Biochemist: The target is a thioredoxin-like fold domain-containing protein from Eubacteriales: MKEILMMKLESCPYCHQALDMMEELKREQPEYKNIPVKMVNEDEDTELSESLDYWYVPTFYVDGKKLHEGVPTKEKIKKVFEGALKE

The starting design is a 90-residue minibinder: GNSFIMMKEMKSKEFNKDLRKAFDEEGLSGNKITAVILAEMAKGKSPEEAVEKLREKVKDEERFQRARKAFLEVFEKHAKKEEALLAAEQ

Computed backbone of the complex, before any changes:
């Protein structure tokens, strides 16, 4: 399984929604708890943020590939977890 | 307007804070959006011209219009502040 990189902002309501959805999914499918998630606030690592091609938050990468960008749904976040497991 | 004053203000903590409130609420990357606008204004474009560059990145028209309005309002607020400060120094 691969590490998930989540680019976020502290004040972003969609980022908070995505975090809630991730916790719900982990409760429903415990294997998701084993997936490492690196959460980076773009204000705290501007060099990383500038190196990545995203314009909306939250944005999720697995192995350098963008799997989700923008307004989350539980289904879309589940696909990010599945992408990390299948790698 | 006053591009030098504007460029200085866009580096200020207060200006950046105002923009981030508006952009964060829309789920936009404030750092990247600001960088695009600054690059266009460094080429000599007006604030209105510079913000139009965002159409290439922010495709949702409704979100673009809100981001545009927010940017121009924050810019005008800080430009007026700088004009008042310069006038007071005379």
């Amino acid at each position: 399984m691969k590490e998930i990189l989540m680019m976020k902002l502290e004040s972003c309501p969609y980022c908070h929604q995505a975090l809630d959805m991730m916790e719900e999914l982990k409760r429903e499918q415990p294997e998701y708890k084993n997936i490492p998630v690196k959460m980076v606030n773009e204000d705290e690592d501007t060099e990383l943020s500038e190196s990545l091609d995203y314009w909306y938050v939250p944005t999720f990468y697995v192995d350098g590939k963008k799997l989700h960008e923008g307004v989350p749904t539980k289904e879309k976040i589940k696909k990010v977890f599945e992408g990390a497991l299948k790698e | 307007g006053n591009s030098f004053i504007m460029m200085k203000e866009m580096k200020s903590k207060e200006f950046n804070k105002d923009l981030r409130k508006a952009f964060d609420e829309e789920g936009l990357s404030g750092n990247k959006i600001t960088a695009v606008i600054l690059a266009e204004m460094a080429k000599g474009k007006s604030p209105e011209e510079a913000v139009e560059k965002l159409r290439e990145k922010v495709k949702d028209e409704e979100r673009f219009q809100r981001a545009r309005k927010a940017f121009l309002e924050v810019f005008e607020k800080h430009a007026k502040k700088e004009e008042a400060l310069l006038a007071a120094e005379q």

What does the site look like?

Structural biologist: A binder loop lies against a target loop, with binder Gly27 and Ser29 making backbone hydrogen bonds to target Val57 and Trp55, respectively. Binder Lys32, Ile33, Val36 and Lys57 surround that tryptophan, while binder Leu28 and Arg63 rest against target Tyr56. Nearby, binder Arg20, Ser29 and Asn31 engage the target's acidic Glu42 and Asp43. These structures, and every change in binding we discuss, are computed rather than measured.

Biochemist: With the starting design as the reference, does Lys32Glu + Lys57Thr reduce the binder's affinity?

Structural biologist: Yes, predicted affinity decreases. Binder Lys32 hydrogen-bonds to the backbone of target Ser49 and Leu52 and lies along Tyr54 and Trp55, while binder Lys57 also leans on Trp55. The variant cannot be placed reliably on the target, and this trial alone cannot divide the blame between the substitutions.

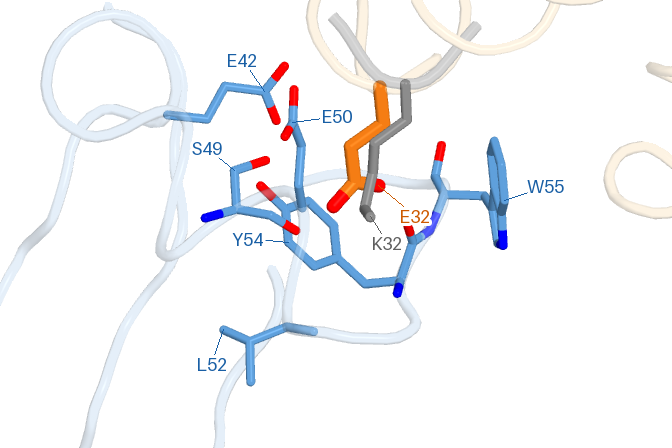
Lys32Glu, overlaid on the earlier design's pose, with the old side chain gray, the new one orange, and target Glu42, Ser49, Glu50, Leu52, Tyr54 and Trp55 blue. Here and below, any dashes link polar atoms that lie close in one sampled model; the description keeps to bonds found in a majority of the models.

Biochemist: Is binding better after Lys32Arg, or not?

Structural biologist: No, it's predicted to be worse, and the binding arrangement becomes uncertain. Arginine keeps the positive charge, so charge alone seems insufficient. Its broad, flat guanidinium group may fit poorly where lysine's compact amino group reaches the target's backbone carbonyls.

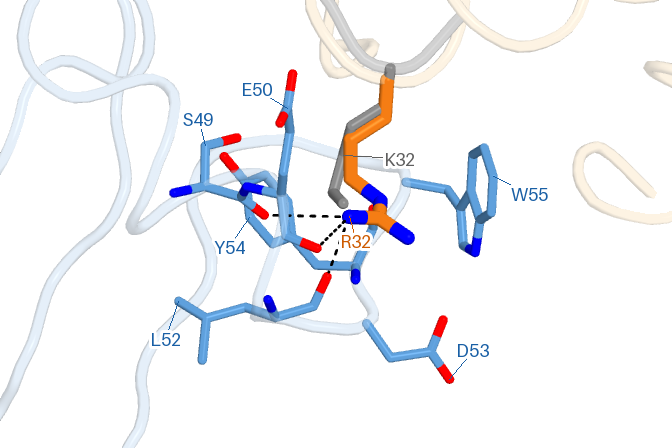
Lys32Arg beside target Ser49, Glu50, Leu52, Asp53, Tyr54 and Trp55.

Biochemist: For Lys32Glu alone, which way does binding move, if at all?

Structural biologist: Downward: modelled binding deteriorates even with binder Lys57 intact. There is no dependable structure to inspect, but glutamate cannot donate lysine's hydrogen bonds, and its negative charge probably suits this acidic neighbourhood badly.

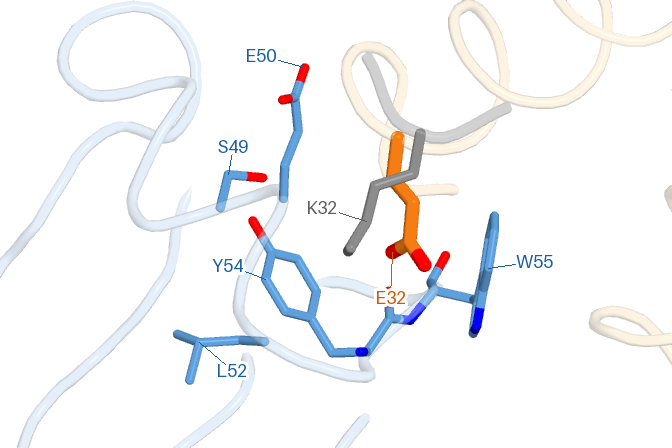
Lys32Glu, overlaid on the earlier design's pose, near target Ser49, Glu50, Leu52, Tyr54 and Trp55.

Biochemist: True or false: compared with the reference, Lys59Met changes binding very little.

Structural biologist: True, according to the prediction. Lys59, in a binder loop, only grazes target Tyr56. Methionine hydrogen-bonds to that residue through its own backbone, which suggests that neither side chain contributes much. The starting design remains the reference.

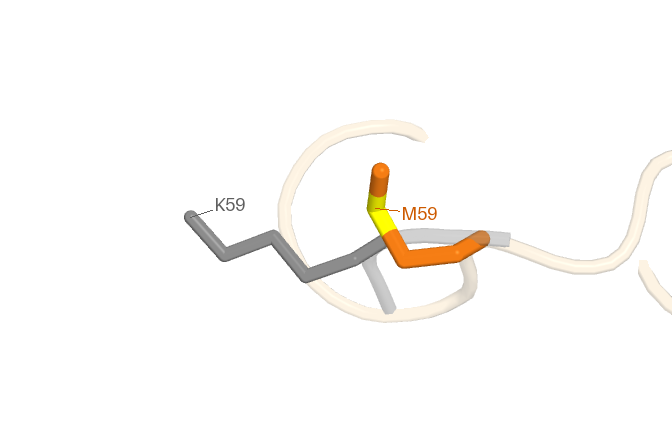
Lys59Met, with no target residue near enough to be drawn.

Biochemist: How is binding affected by Ile33Trp?

Structural biologist: Positively, in the model. Ile33, in the binder's third helix, offers target Trp55 only nonpolar contact. Tryptophan keeps that packing and adds a hydrogen bond from its ring NH to the Trp55 backbone, a plausible source of the gain. Elsewhere, the backbone of binder Lys57 gains a hydrogen bond to target Tyr56, while binder Arg20 loses its salt bridge to target Asp43. This variant becomes the reference.

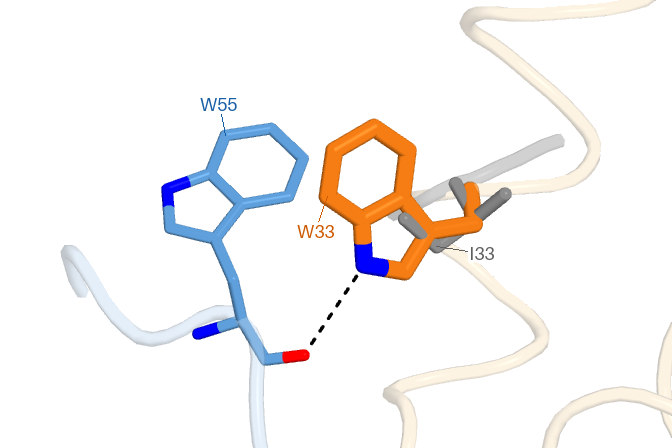
Ile33Trp beside target Trp55.

Biochemist: Does Val58Leu reduce affinity?

Structural biologist: Yes, computed affinity falls. Val58 sits in a binder loop, just brushing target Tyr56. Leucine is longer and branches farther from the backbone, so it might disturb that loop, but the variant has no trustworthy placement to confirm this.

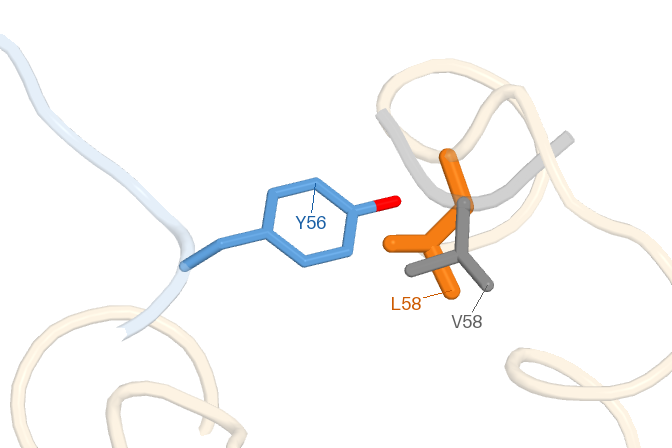
Val58Leu, overlaid on the earlier design's pose, near target Tyr56.

Biochemist: Is binding better after Asp24Ser, or not?

Structural biologist: Better, yes, and by a large predicted margin. Asp24, in the binder's second helix, touches target Leu9 but holds a negative charge close to target Glu42 and Asp43. Serine keeps the Leu9 contact, removes the charge and hydrogen-bonds to target Ser11. Binder Arg20 also regains its salt bridge, and binder Glu25 settles against Ser11. Relief of repulsion probably works together with these new contacts. The reference now carries Asp24Ser + Ile33Trp.

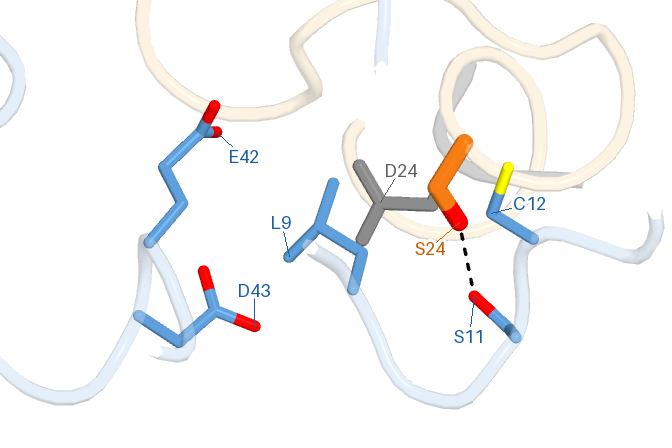
Asp24Ser among target Leu9, Ser11, Cys12, Glu42 and Asp43.

Biochemist: For Ser24Asp + Lys32Glu, what is the direction of any change?

Structural biologist: Steeply downward: predicted binding is far worse, with no reliable bound arrangement. The binder gives up the serine that bonds to target Ser11 and the lysine that, in this reference, bonds to the backbone of target Ser49, Leu52 and Tyr54. Both become acids facing an acidic surface, and each acid is already disfavoured in a separate comparison.

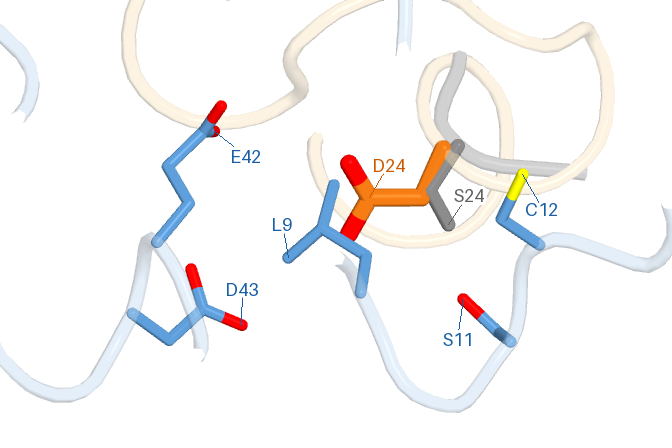
Ser24Asp, overlaid on the earlier design's pose, among target Leu9, Ser11, Cys12, Glu42 and Asp43.

Biochemist: True or false: Lys21Tyr makes very little difference to binding.

Structural biologist: False; modelled binding deteriorates sharply. Lys21, in the binder's second helix, scarcely reaches target Ser11, whereas tyrosine packs against it. Binder Arg20 adds packing with target Asp43, and binder Lys32 loses its hydrogen bond to target Tyr54. Those shifts hardly explain so large a drop. Removing a positive charge near an acidic patch may matter more.

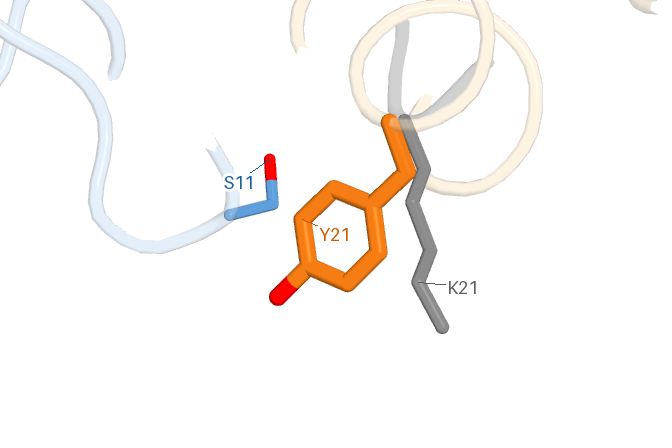
Lys21Tyr beside target Ser11.

Biochemist: How does Ser29Ala affect binding?

Structural biologist: Negatively, by the prediction. At this binder loop position, alanine preserves the backbone hydrogen bond and packing with target Trp55, and also touches Tyr54. However, it lacks the hydroxyl that bonds to target Glu42, and the added packing apparently doesn't compensate.

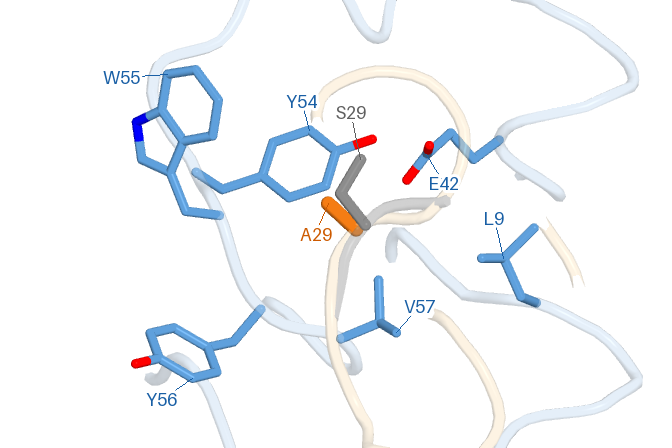
Ser29Ala amid target Leu9, Glu42, Tyr54, Trp55, Tyr56 and Val57.

Biochemist: Does Glu25Ile lower affinity for the target?

Structural biologist: Yes, affinity is expected to decrease. Glu25, in the binder's second helix, rests against target Ser11, while isoleucine only skims Ser11, Pro13 and Tyr14. The bond from binder Lys32 to target Tyr54 also disappears. The branched, nonpolar side chain seems to trade a useful contact for marginal ones, so removing an acid doesn't automatically help.

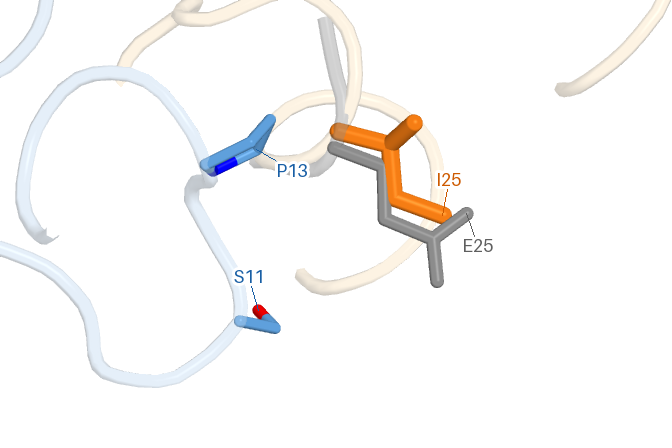
Glu25Ile near target Ser11 and Pro13.

Biochemist: Is binding better with Glu26Pro + Asn31His, or not?

Structural biologist: No, it's computed to be worse. Binder position 26 stays at the fringe of target Tyr14. In the binder's third helix, Asn31 hydrogen-bonds to target Asp43 and the Glu42 backbone. Histidine loses those bonds, though its own backbone still bonds to Glu42, and it gains a bond to target Ser49 and packing along Thr46, Ser49 and Glu50. Binder Glu25 also loses its packing with target Ser11. Proline could distort the end of the second helix, or histidine could be a poor trade; the trial doesn't separate them.

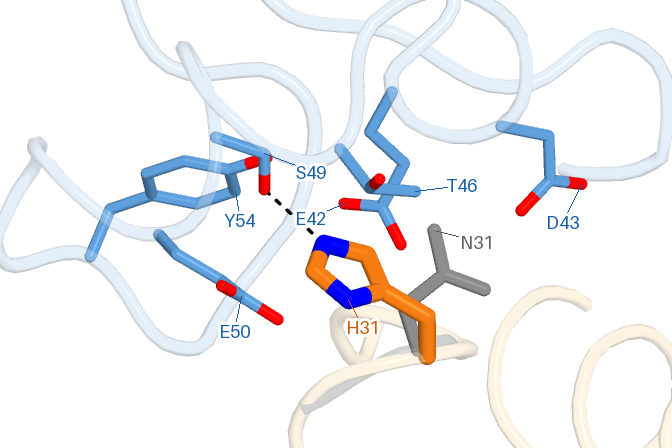
Asn31His among target Glu42, Asp43, Thr46, Ser49, Glu50 and Tyr54.

Biochemist: Which way, if any, does Glu26Asp shift binding?

Structural biologist: Downward, and the predicted loss is large. Either acid makes only glancing contact with target Tyr14, but with aspartate, binder Glu25 loses its packing against target Ser11 and binder Lys32 its bond to target Tyr54. Aspartate is less suited to helices and might unsettle the approach to the binding loop. The direct contacts don't account for the size of the effect.

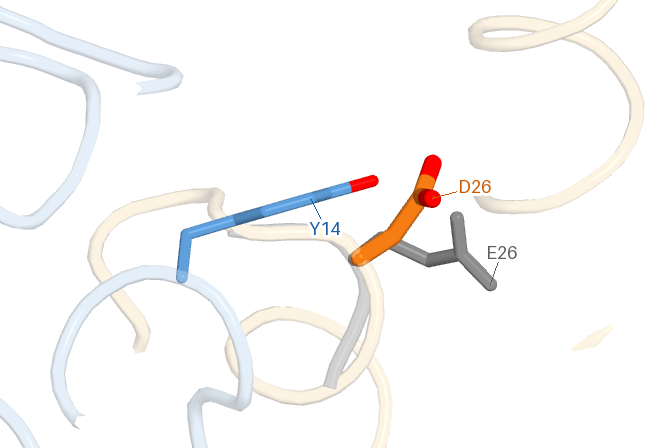
Glu26Asp near target Tyr14.

Biochemist: True or false: Lys32Leu leaves binding about where it is.

Structural biologist: False; computed binding is far worse, and no convincing complex emerges. Leucine could in principle pack against target Tyr54 and Trp55, but its side chain cannot hydrogen-bond to the target backbone. Taken with arginine and glutamate, this suggests the site needs lysine's combination of reach and a small, positive tip.

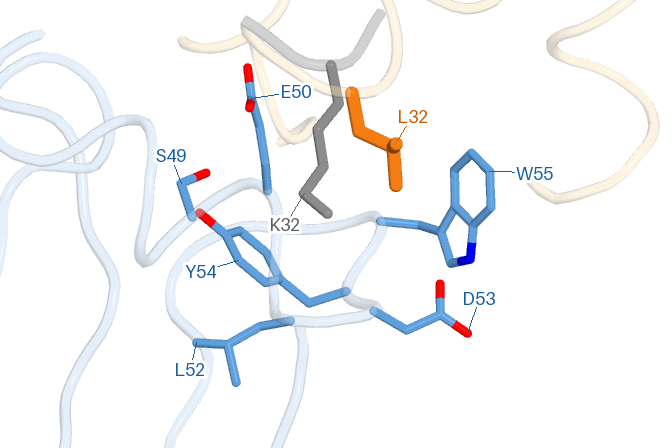
Lys32Leu beside target Ser49, Glu50, Leu52, Asp53, Tyr54 and Trp55.

Biochemist: How is binding affected by Glu9Leu + Arg63Met?

Structural biologist: Positively, the model predicts, and both substitutions join the reference. Position 9, in the binder's first helix, has no consistent target contact before or after. In its fifth helix, Met63 lies against target Tyr56 as arginine does. Methionine may be a better nonpolar partner for that ring, and leucine may help the binder's fold, but neither can be credited alone. Binder Lys32 loses its bond to target Tyr54 here too, so that bond appears dispensable.

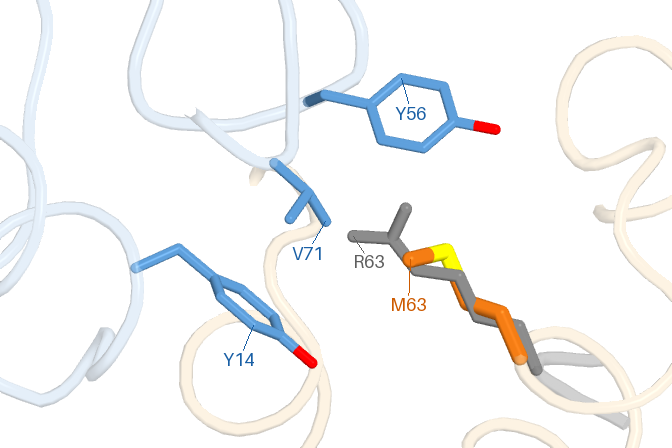
Arg63Met near target Tyr14, Tyr56 and Val71.

Biochemist: Does Leu28Met reduce affinity?

Structural biologist: Yes, modelled affinity drops. Both side chains reach from the binder's loop to target Tyr56, so the contacts offer no clear explanation. Leucine's branched shape may fit more snugly than flexible methionine.

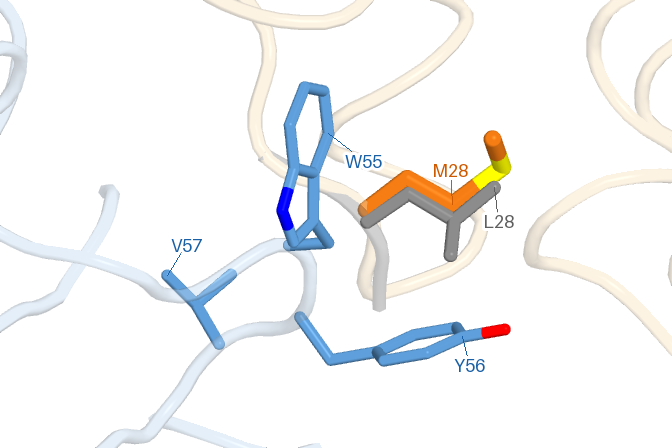
Leu28Met beside target Trp55, Tyr56 and Val57.

Biochemist: Is binding better after Lys21Asn + Arg66Ile, or not?

Structural biologist: No, it's predicted to be much worse. Binder Asn21 turns a faint contact with target Ser11 into packing and a hydrogen bond. In the binder's fifth helix, Arg66 brushes target Tyr14, while isoleucine makes no lasting contact. Binder Arg20 gains packing with target Asp43, and binder Asn31 a bond to target Ser49, so the contacts explain the decline poorly. Both substitutions remove positive charge, which could be costly, but their effects aren't isolated.

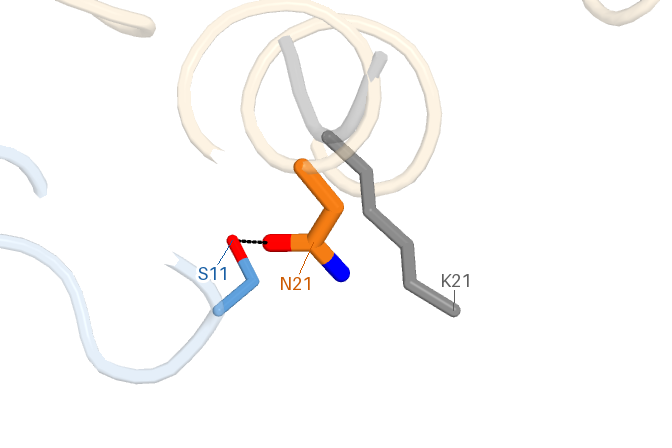
Lys21Asn beside target Ser11.

Biochemist: For Leu28Tyr, what is the direction of any change in binding?

Structural biologist: Downward: predicted binding weakens. Tyrosine keeps the contact with target Tyr56, and binder Val58 now packs there too, so no missing contact explains it. As with methionine, I infer that leucine's shape better suits this spot between the loop's backbone hydrogen bonds.

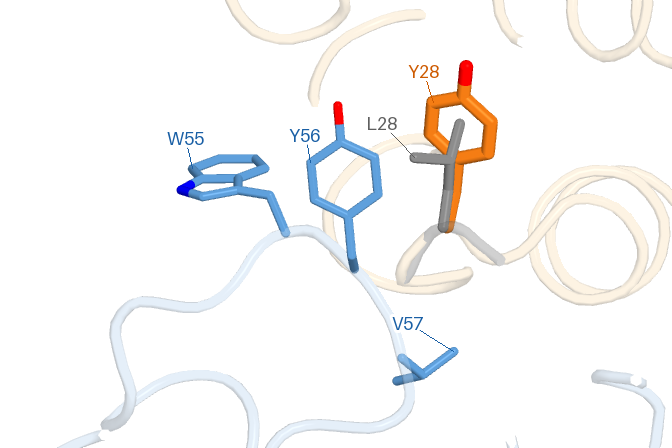
Leu28Tyr beside target Trp55, Tyr56 and Val57.

Biochemist: Which design comes out best overall?

Structural biologist: The one carrying Glu9Leu + Asp24Ser + Ile33Trp + Arg63Met. It is predicted to bind far better than the start, with a confidently modelled interface.

Its sequence is: GNSFIMMKLMKSKEFNKDLRKAFSEEGLSGNKWTAVILAEMAKGKSPEEAVEKLREKVKDEEMFQRARKAFLEVFEKHAKKEEALLAAEQ

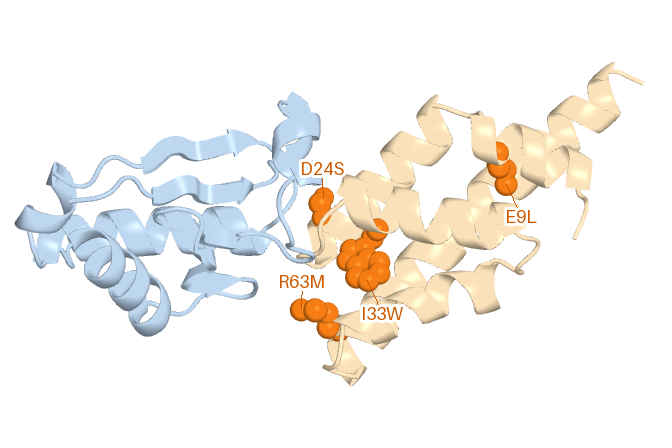
The whole final complex, with the target pale blue, the binder pale orange and side chains that differ from the start as orange spheres.

Biochemist: So what does this target want from a binder?

Structural biologist: The predictions favour a binder loop whose Gly27 and Ser29 pair with the backbone of target Val57 and Trp55, with leucine at binder position 28 against target Tyr56 and a hydroxyl at 29 for target Glu42. Around target Trp55, they favour lysine at binder position 32 and tryptophan at 33, each combining packing with hydrogen bonding to the target backbone. Beside the target's acidic pair, they prefer a small, neutral serine at binder position 24, with Arg20 and Asn31 retained. Binder Leu9 and Met63 are supported only together.

They disfavour acids at binder positions 24 and 32, and every replacement tried for Leu28 or Lys32. They also favour keeping binder Lys21, Glu25, Glu26 and Val58: even where contact with the target is light, a substitution can cost predicted affinity.